Designing a small binder for a helical site on a siderophore-related peptide synthase

A methionine, with its long, flexible, sulfur-bearing side chain, sits among charged neighbours on a helical face of the target, a siderophore-related nonribosomal peptide synthase from Paraburkholderia. The sequence used may be just one domain of that protein, and the binder is a 78-residue minibinder. Nothing here is measured in a lab: structures and outcomes alike are computed predictions.

Target sequence: MNGEVTELRDHAFARAAEANAHKDAESTELSAAIRCEAATRARVAISHQRLLRQRALVHGLAVGGVDQSFARHCLQGLEDSFHALSLIWEMRLHKLDALLDSEAR

Starting binder: DFDLELLSRSSDPEAFKSVAKNNEVIEEDEFETSDGTTVHVVLYASPDDPNVQYIGVVKTDDEGDPDYQLFRLNLPAR

A model of the two together, with the target as the first chain:
Amino acid sequence: MNGEVTELRDHAFARAAEANAHKDAESTELSAAIRCEAATRARVAISHQRLLRQRALVHGLAVGGVDQSFARHCLQGLEDSFHALSLIWEMRLHKLDALLDSEAR
Amino acid sequence: DFDLELLSRSSDPEAFKSVAKNNEVIEEDEFETSDGTTVHVVLYASPDDPNVQYIGVVKTDDEGDPDYQLFRLNLPAR
Repeated sequence: MNGEVTELRDHAFARAAEANAHKDAESTELSAAIRCEAATRARVAISHQRLLRQRALVHGLAVGGVDQSFARHCLQGLEDSFHALSLIWEMRLHKLDALLDSEAR
Repeated sequence: DFDLELLSRSSDPEAFKSVAKNNEVIEEDEFETSDGTTVHVVLYASPDDPNVQYIGVVKTDDEGDPDYQLFRLNLPAR
């Protein structure tokens, strides 16, 4: 009787410890995902501002009749960068949403 | 001056073969973007430079053909 009762309590303790460790690990992963999303969001915002500035430069050169070939080349690079950064940001949001769903409850 | 550089864009399913062979996958996901397009994104770590990563993006265009885009990402030093 004592051995059976002790064994049941030991299993309950092991289950509780596993649940607490899993919850702690998910909370740490969630915190990292939040920071990662915020950092990516900031880079996207900077990339967007650079893109807008370059578009204005190309427009101004075009209106002024000045050669814009170099500025257009740089503009394409900024458009590619903004596109790729935006996709990375959406990936980070998707991961964050999945973690929030698993923590919901 | 750019944090990201487009390296290649093609419909070739072998587009990422060299990068996948020479680098390690550190993050991979498939999700629907805000415009409704399903994309598959893979991040690769360079074993030679911790400040360099590669990003492979796969999506299907409006005609059903695959679009493979490969980028190089330069991380800020910290």

That methionine is the target's Met91. In the starting model, the binder lays its second and third strands against it, its fourth and fifth against the target's Asp80, Ala84, Leu87 and Ile88, and its N-terminal loop near the target's Ser81. Each candidate makes substitutions in the binder and is compared with the baseline, the best design so far.

The first candidate changes Phe31 to Leu, and its predicted binding is weaker than the baseline's. From the second strand, the phenylalanine lies against the target's Glu90, Met91 and His94. Leucine reaches Leu87 but gives up Met91, and the binder's Thr33 and Ser34 lose contact with Glu90. A flat ring probably covers this patch better than a small branched chain.

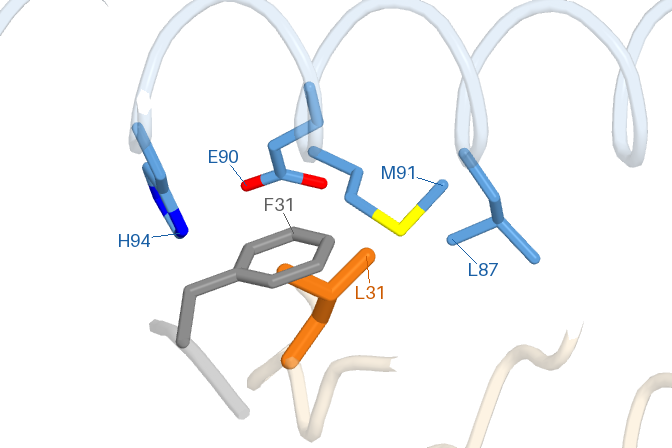
Phe31 to Leu beside the target's Leu87, Glu90, Met91 and His94, with the old side chain gray, the new one orange and target residues blue. The close-ups each come from a single predicted structure, whose polar contacts are dashed; the discussion ignores those that don't recur across predictions.

With Asp3 to His and Ile55 to Leu, the binder's hold is predicted to tighten. In the N-terminal loop, Asp3 forms a salt bridge with the target's Arg43, whereas histidine finds no stable partner. On the fourth strand, leucine keeps isoleucine's contact with the target's Ile88 and adds Ala84. A better nonpolar fit may outweigh the lost charge pair, though neither substitution is tested alone. Both enter the baseline.

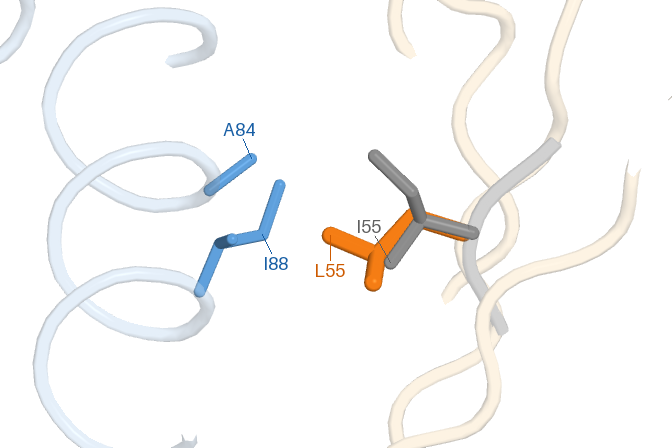
Ile55 to Leu with the target's Ala84 and Ile88.

The predicted effect of Asp65 to Asn with Pro76 to Ala is that binding gets neither stronger nor weaker. Both are loop positions. Residue 65 stays clear of the target in either form, and alanine drops only proline's glancing contact with the target's Arg43. Neither is kept.

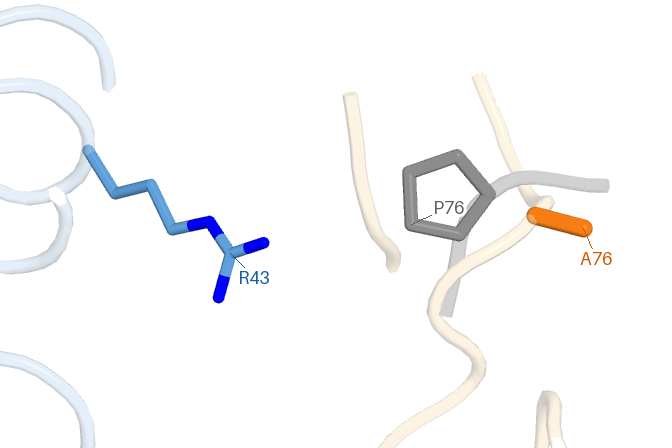
Pro76 to Ala near the target's Arg43.

For Glu28 to Tyr, computed binding is weaker than the baseline's. This second-strand glutamate only grazes the target's Met91 and Lys95, and tyrosine makes no lasting contact. Removing a negative charge near the lysine may matter, but such faint contacts do not settle the cause.

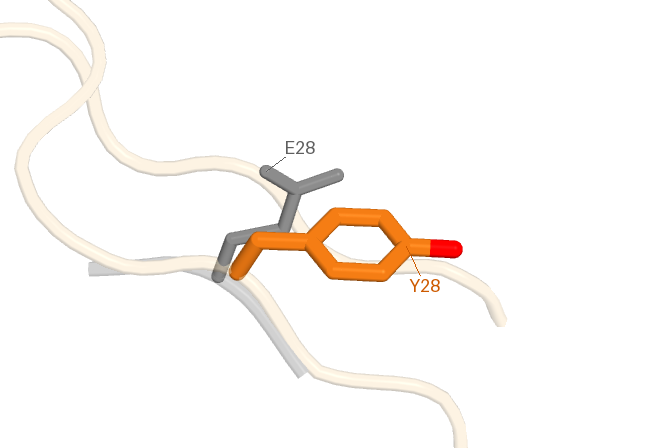
Glu28 to Tyr, with no target residue close enough to be drawn.

With Phe2 to Glu and Glu27 to Lys, the modelled hold loosens sharply, and the binder can no longer be placed with confidence. In the baseline, loop residue Phe2 rests on the target's Leu85, while Glu27, on the second strand, lies against Met91 and forms salt bridges with Arg92 and Lys95. One substitution puts charge into a greasy contact, and the other sets a positive charge against positive partners. Either could be responsible.

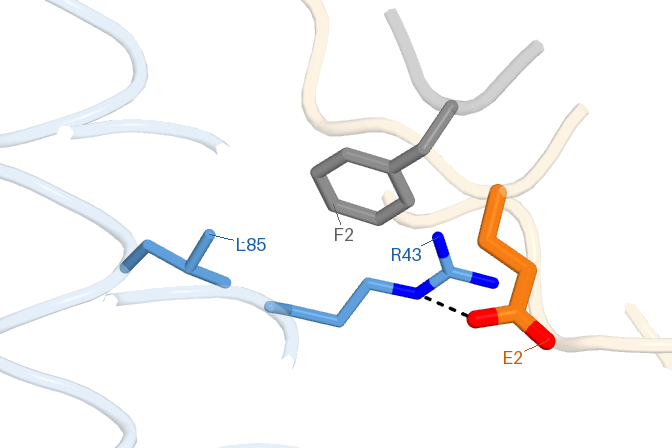
Phe2 to Glu with the target's Arg43 and Leu85.

Ser18 to Glu with Pro76 to Ala is expected to leave binding about where it is. Residue 18, in the binder's helix, has no steady contact before or after, and alanine again gives up a faint touch on the target's Arg43. The binder's Asp29 slips off the target's Lys95 at no evident cost. The baseline stays as it is.

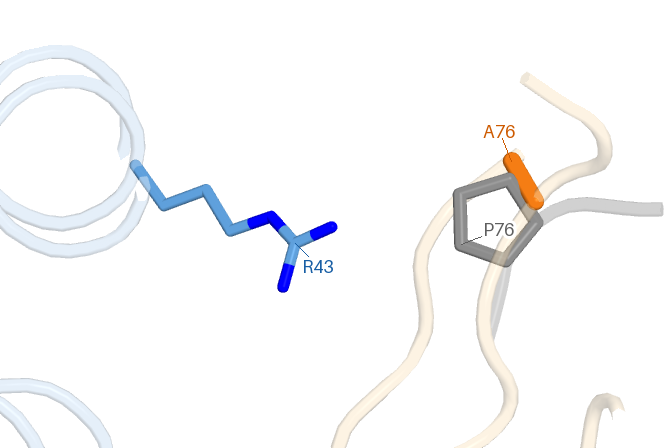
Pro76 to Ala alongside the target's Arg43.

The next candidate pairs Phe71 to Asp with Leu73 to Asn, and its predicted binding is far weaker. No dependable pose emerges. On the fifth strand, Phe71 covers the target's Asp80 and Ala84, and Leu73 brushes Ile88. Both nonpolar side chains become polar, and the new aspartate would face the like charge of Asp80, a plausible reason for the loss.

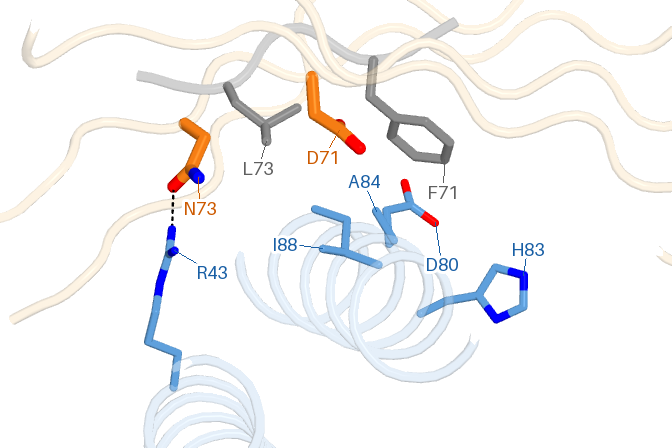
Phe71 to Asp and Leu73 to Asn with the target's Arg43, Asp80, His83, Ala84 and Ile88.

With Leu4 to Ile, Glu30 to Met and Leu43 to Gly together, the hold is predicted to loosen greatly. In the loop, Ile4 keeps contact with the target's Ser81 and Ala84 and adds Leu85, but the backbone hydrogen bond to Ser81 disappears. Residue 30, on the second strand, skims the target's His94 either way. On the third strand, Gly43 loses a light touch on the target's Arg92, and elsewhere the binder's Ser34 loses its hydrogen bond to Glu90. Glycine often destabilizes a sheet, which may contribute, but the blame cannot be divided.

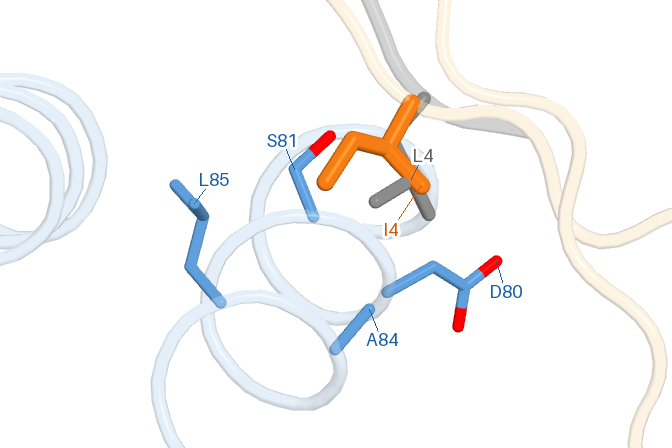
Leu4 to Ile with the target's Asp80, Ser81, Ala84 and Leu85.

The expected effect of Glu27 to Leu with Asp29 to Trp is that binding gets much weaker. These second-strand acids both touch the target's Met91. Glu27 also pairs with Arg92 and Lys95, and Asp29 hydrogen-bonds to His94 and lies against Lys95. With them replaced, the model finds no convincing placement. Greasy side chains might seem to suit a methionine, but here they probably sacrifice needed partners for its basic neighbours.

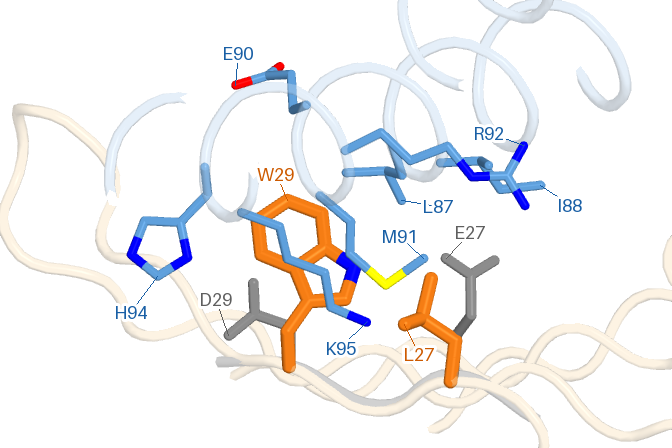
Glu27 to Leu and Asp29 to Trp, laid onto the earlier design's pose, with the target's Met91, Arg92, His94, Lys95 and nearby residues.

For Leu55 to Lys, predicted binding falls far below the baseline's. Leucine sits against the target's Ala84 and Ile88, and with lysine the pose becomes uncertain. This substitution comes alone, so the effect belongs to it. Burying a charge against side chains that cannot compensate for it is the likely problem.

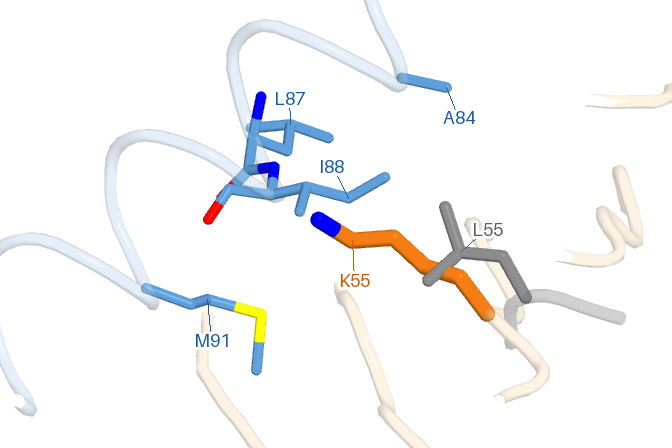
Leu55 to Lys with the target's Ala84, Leu87, Ile88 and Met91.

With Phe31 to Tyr, the hold is expected to loosen. Tyrosine preserves the contacts with the target's Glu90, Met91 and His94 and adds a hydrogen bond to the backbone of Leu87. Yet the binder's Thr33 and Ser34 again part from Glu90. Since leucine and tyrosine both disturb these neighbours, the position seems to need phenylalanine's particular shape, and an extra hydrogen bond does not guarantee a gain.

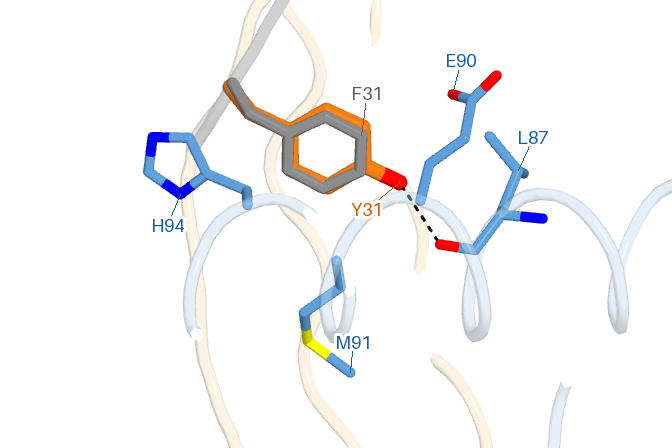
Phe31 to Tyr with the target's Leu87, Glu90, Met91 and His94.

The predicted effect of Thr33 to Arg is that binding gets stronger. Threonine, on the second strand, simply rests against the target's Glu90. Arginine forms a salt bridge with it and lays its long chain on Leu87. The binder's Ser34 loses its hydrogen bond to Glu90 and Asp29 leaves the target's Lys95, but the new charge pair apparently more than compensates. Arg33 joins the baseline.

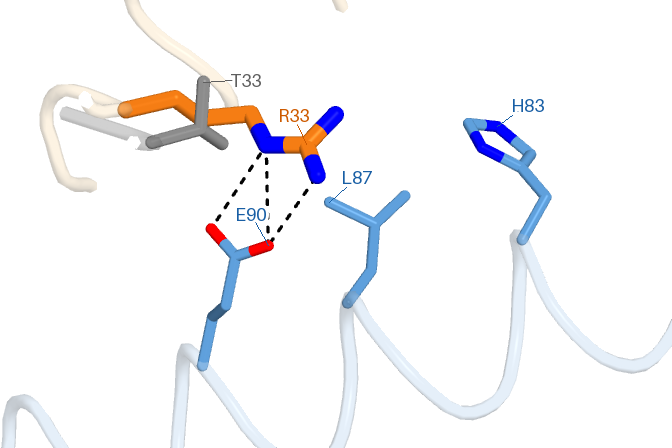
Thr33 to Arg with the target's His83, Leu87 and Glu90.

A candidate carrying Phe2 to Tyr and Leu43 to Asp has far weaker predicted binding. Phe2 lies on the target's Leu85 and the binder's Leu43 just reaches the target's Arg92, but the variant has no reliable pose to compare. An acid near that arginine might look attractive, yet aspartate, like glycine, is a poor strand former. The new hydroxyl at position 2 could also be at fault.

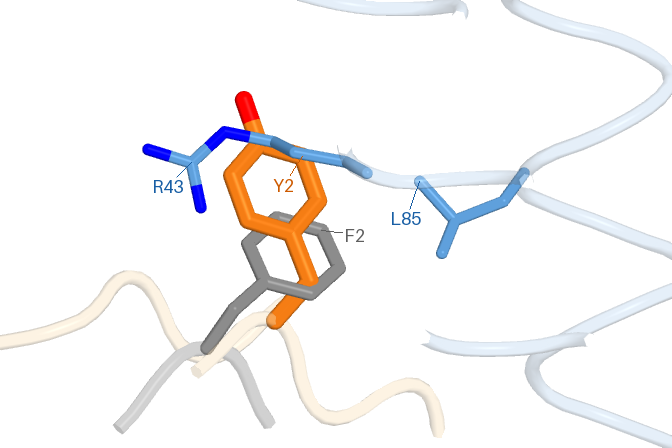
Phe2 to Tyr with the target's Arg43 and Leu85.

With Val39 to Leu, the modelled hold loosens. This third-strand residue lightly touches the target's Leu87, and leucine adds only a faint touch on Glu90. Although the binder's Asp29 regains Lys95, its Arg33 comes off Leu87, its Phe71 leaves Asp80, and its Leu4 loses the hydrogen bond to Ser81. The extra bulk may nudge the binder out of position.

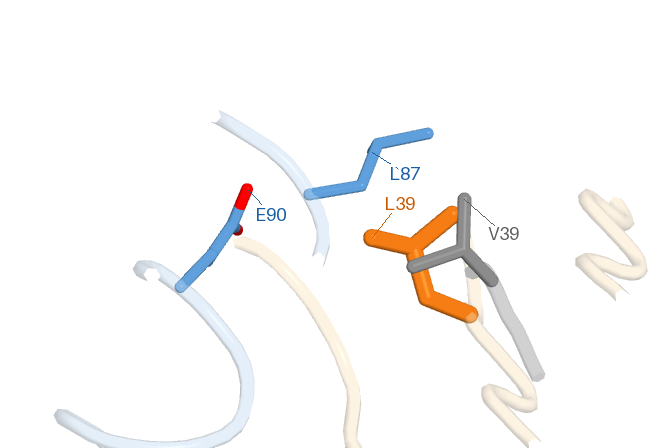
Val39 to Leu with the target's Leu87 and Glu90.

Glu27 to Arg with Leu55 to Ala is expected to weaken binding greatly, and it yields no trustworthy complex. Arginine replaces the partner of the target's Arg92 with a like charge, while alanine is probably too short to fill leucine's place against Ala84 and Ile88. Every replacement of Glu27 has fared badly, though always alongside another substitution.

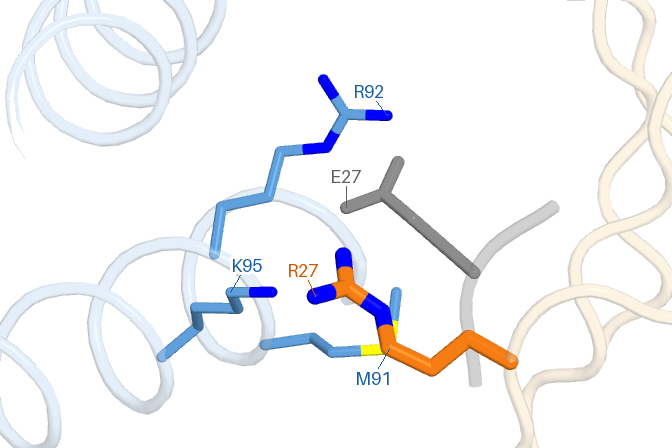
Glu27 to Arg with the target's Met91, Arg92 and Lys95.

For Leu7 to Ala, Ser8 to Thr and Gln69 to Leu together, computed binding is stronger than the baseline's. Neither first-strand position had a steady contact. Now Ala7 nestles against the target's Ser81 and forms a backbone hydrogen bond to it, as the binder's Leu4 gives up its own, and Thr8 grazes Asp80. On the fifth strand, Leu69 trades glutamine's hydrogen bond to the target's His83 for a light touch. The binder's His3 gains a hydrogen bond to the target's Arg43 and its Arg9 meets Asp80, while its Leu4 leaves Ala84 and its Arg33 leaves Leu87. The smaller alanine may let the strand approach more closely, but credit belongs to the set, and all three are kept.

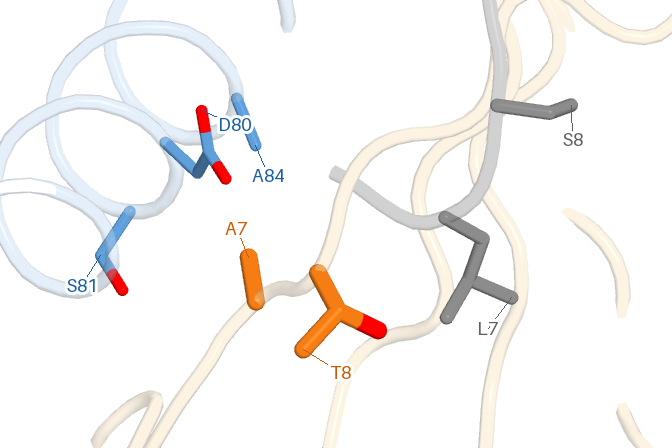
Leu7 to Ala and Ser8 to Thr, with the old binder laid onto the new pose, beside the target's Asp80, Ser81 and Ala84.

With Phe71 to Val, the hold is predicted to loosen sharply. The ring now spans the target's Asp80, His83, Ala84 and Leu87, whereas valine scarcely reaches Ala84, and the binder's Ala7 loses its contacts with Ser81. Valine is nonpolar and suits strands, so its small size is the likely shortcoming.

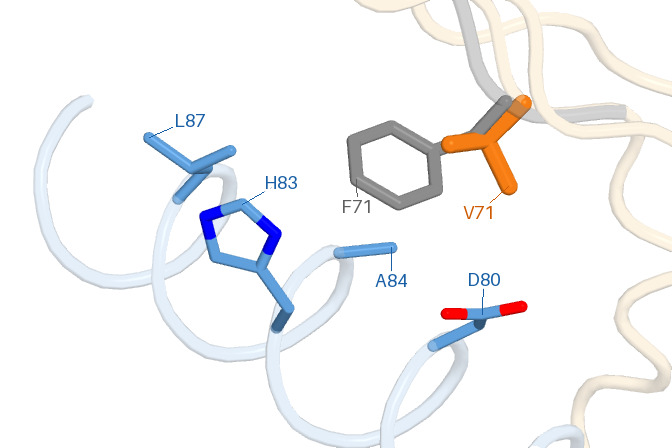
Phe71 to Val with the target's Asp80, His83, Ala84 and Leu87.

The best design overall therefore carries Asp3 to His, Leu7 to Ala, Ser8 to Thr, Thr33 to Arg, Ile55 to Leu and Gln69 to Leu. Its interface is modelled with confidence, and its predicted binding is far stronger than the starting binder's.

Final binder: DFHLELATRSSDPEAFKSVAKNNEVIEEDEFERSDGTTVHVVLYASPDDPNVQYLGVVKTDDEGDPDYLLFRLNLPAR

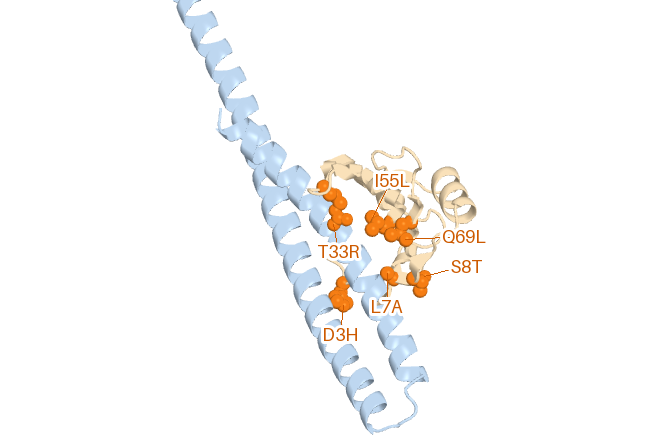
The whole final complex, with the target pale blue, the binder pale orange and side chains that differ from the start as orange spheres.

For this target, the predictions favor a well-fitted nonpolar centre. The binder's Leu55 and Phe71 cover the target's Ala84, Leu87 and Ile88 between them, with Val57 also on Leu87, while its Phe31 and Val41 meet Met91. Around that centre they favor complementary charges: the binder's Arg33 for the target's Glu90, Arg9 for Asp80, and Glu27 and Asp29 for the stretch holding Arg92, His94 and Lys95. Alanine at binder position 7, with its backbone close to the target's Ser81, is part of a favored combination.

The clearest things to avoid, each predicted from a lone substitution in the binder, are lysine at 55, a small side chain at 71, leucine or tyrosine at 31, tyrosine at 28 and extra bulk at 39. Less directly, the predictions argue against removing the acids at 27 and 29 or replacing the binder's Phe2 and Leu43.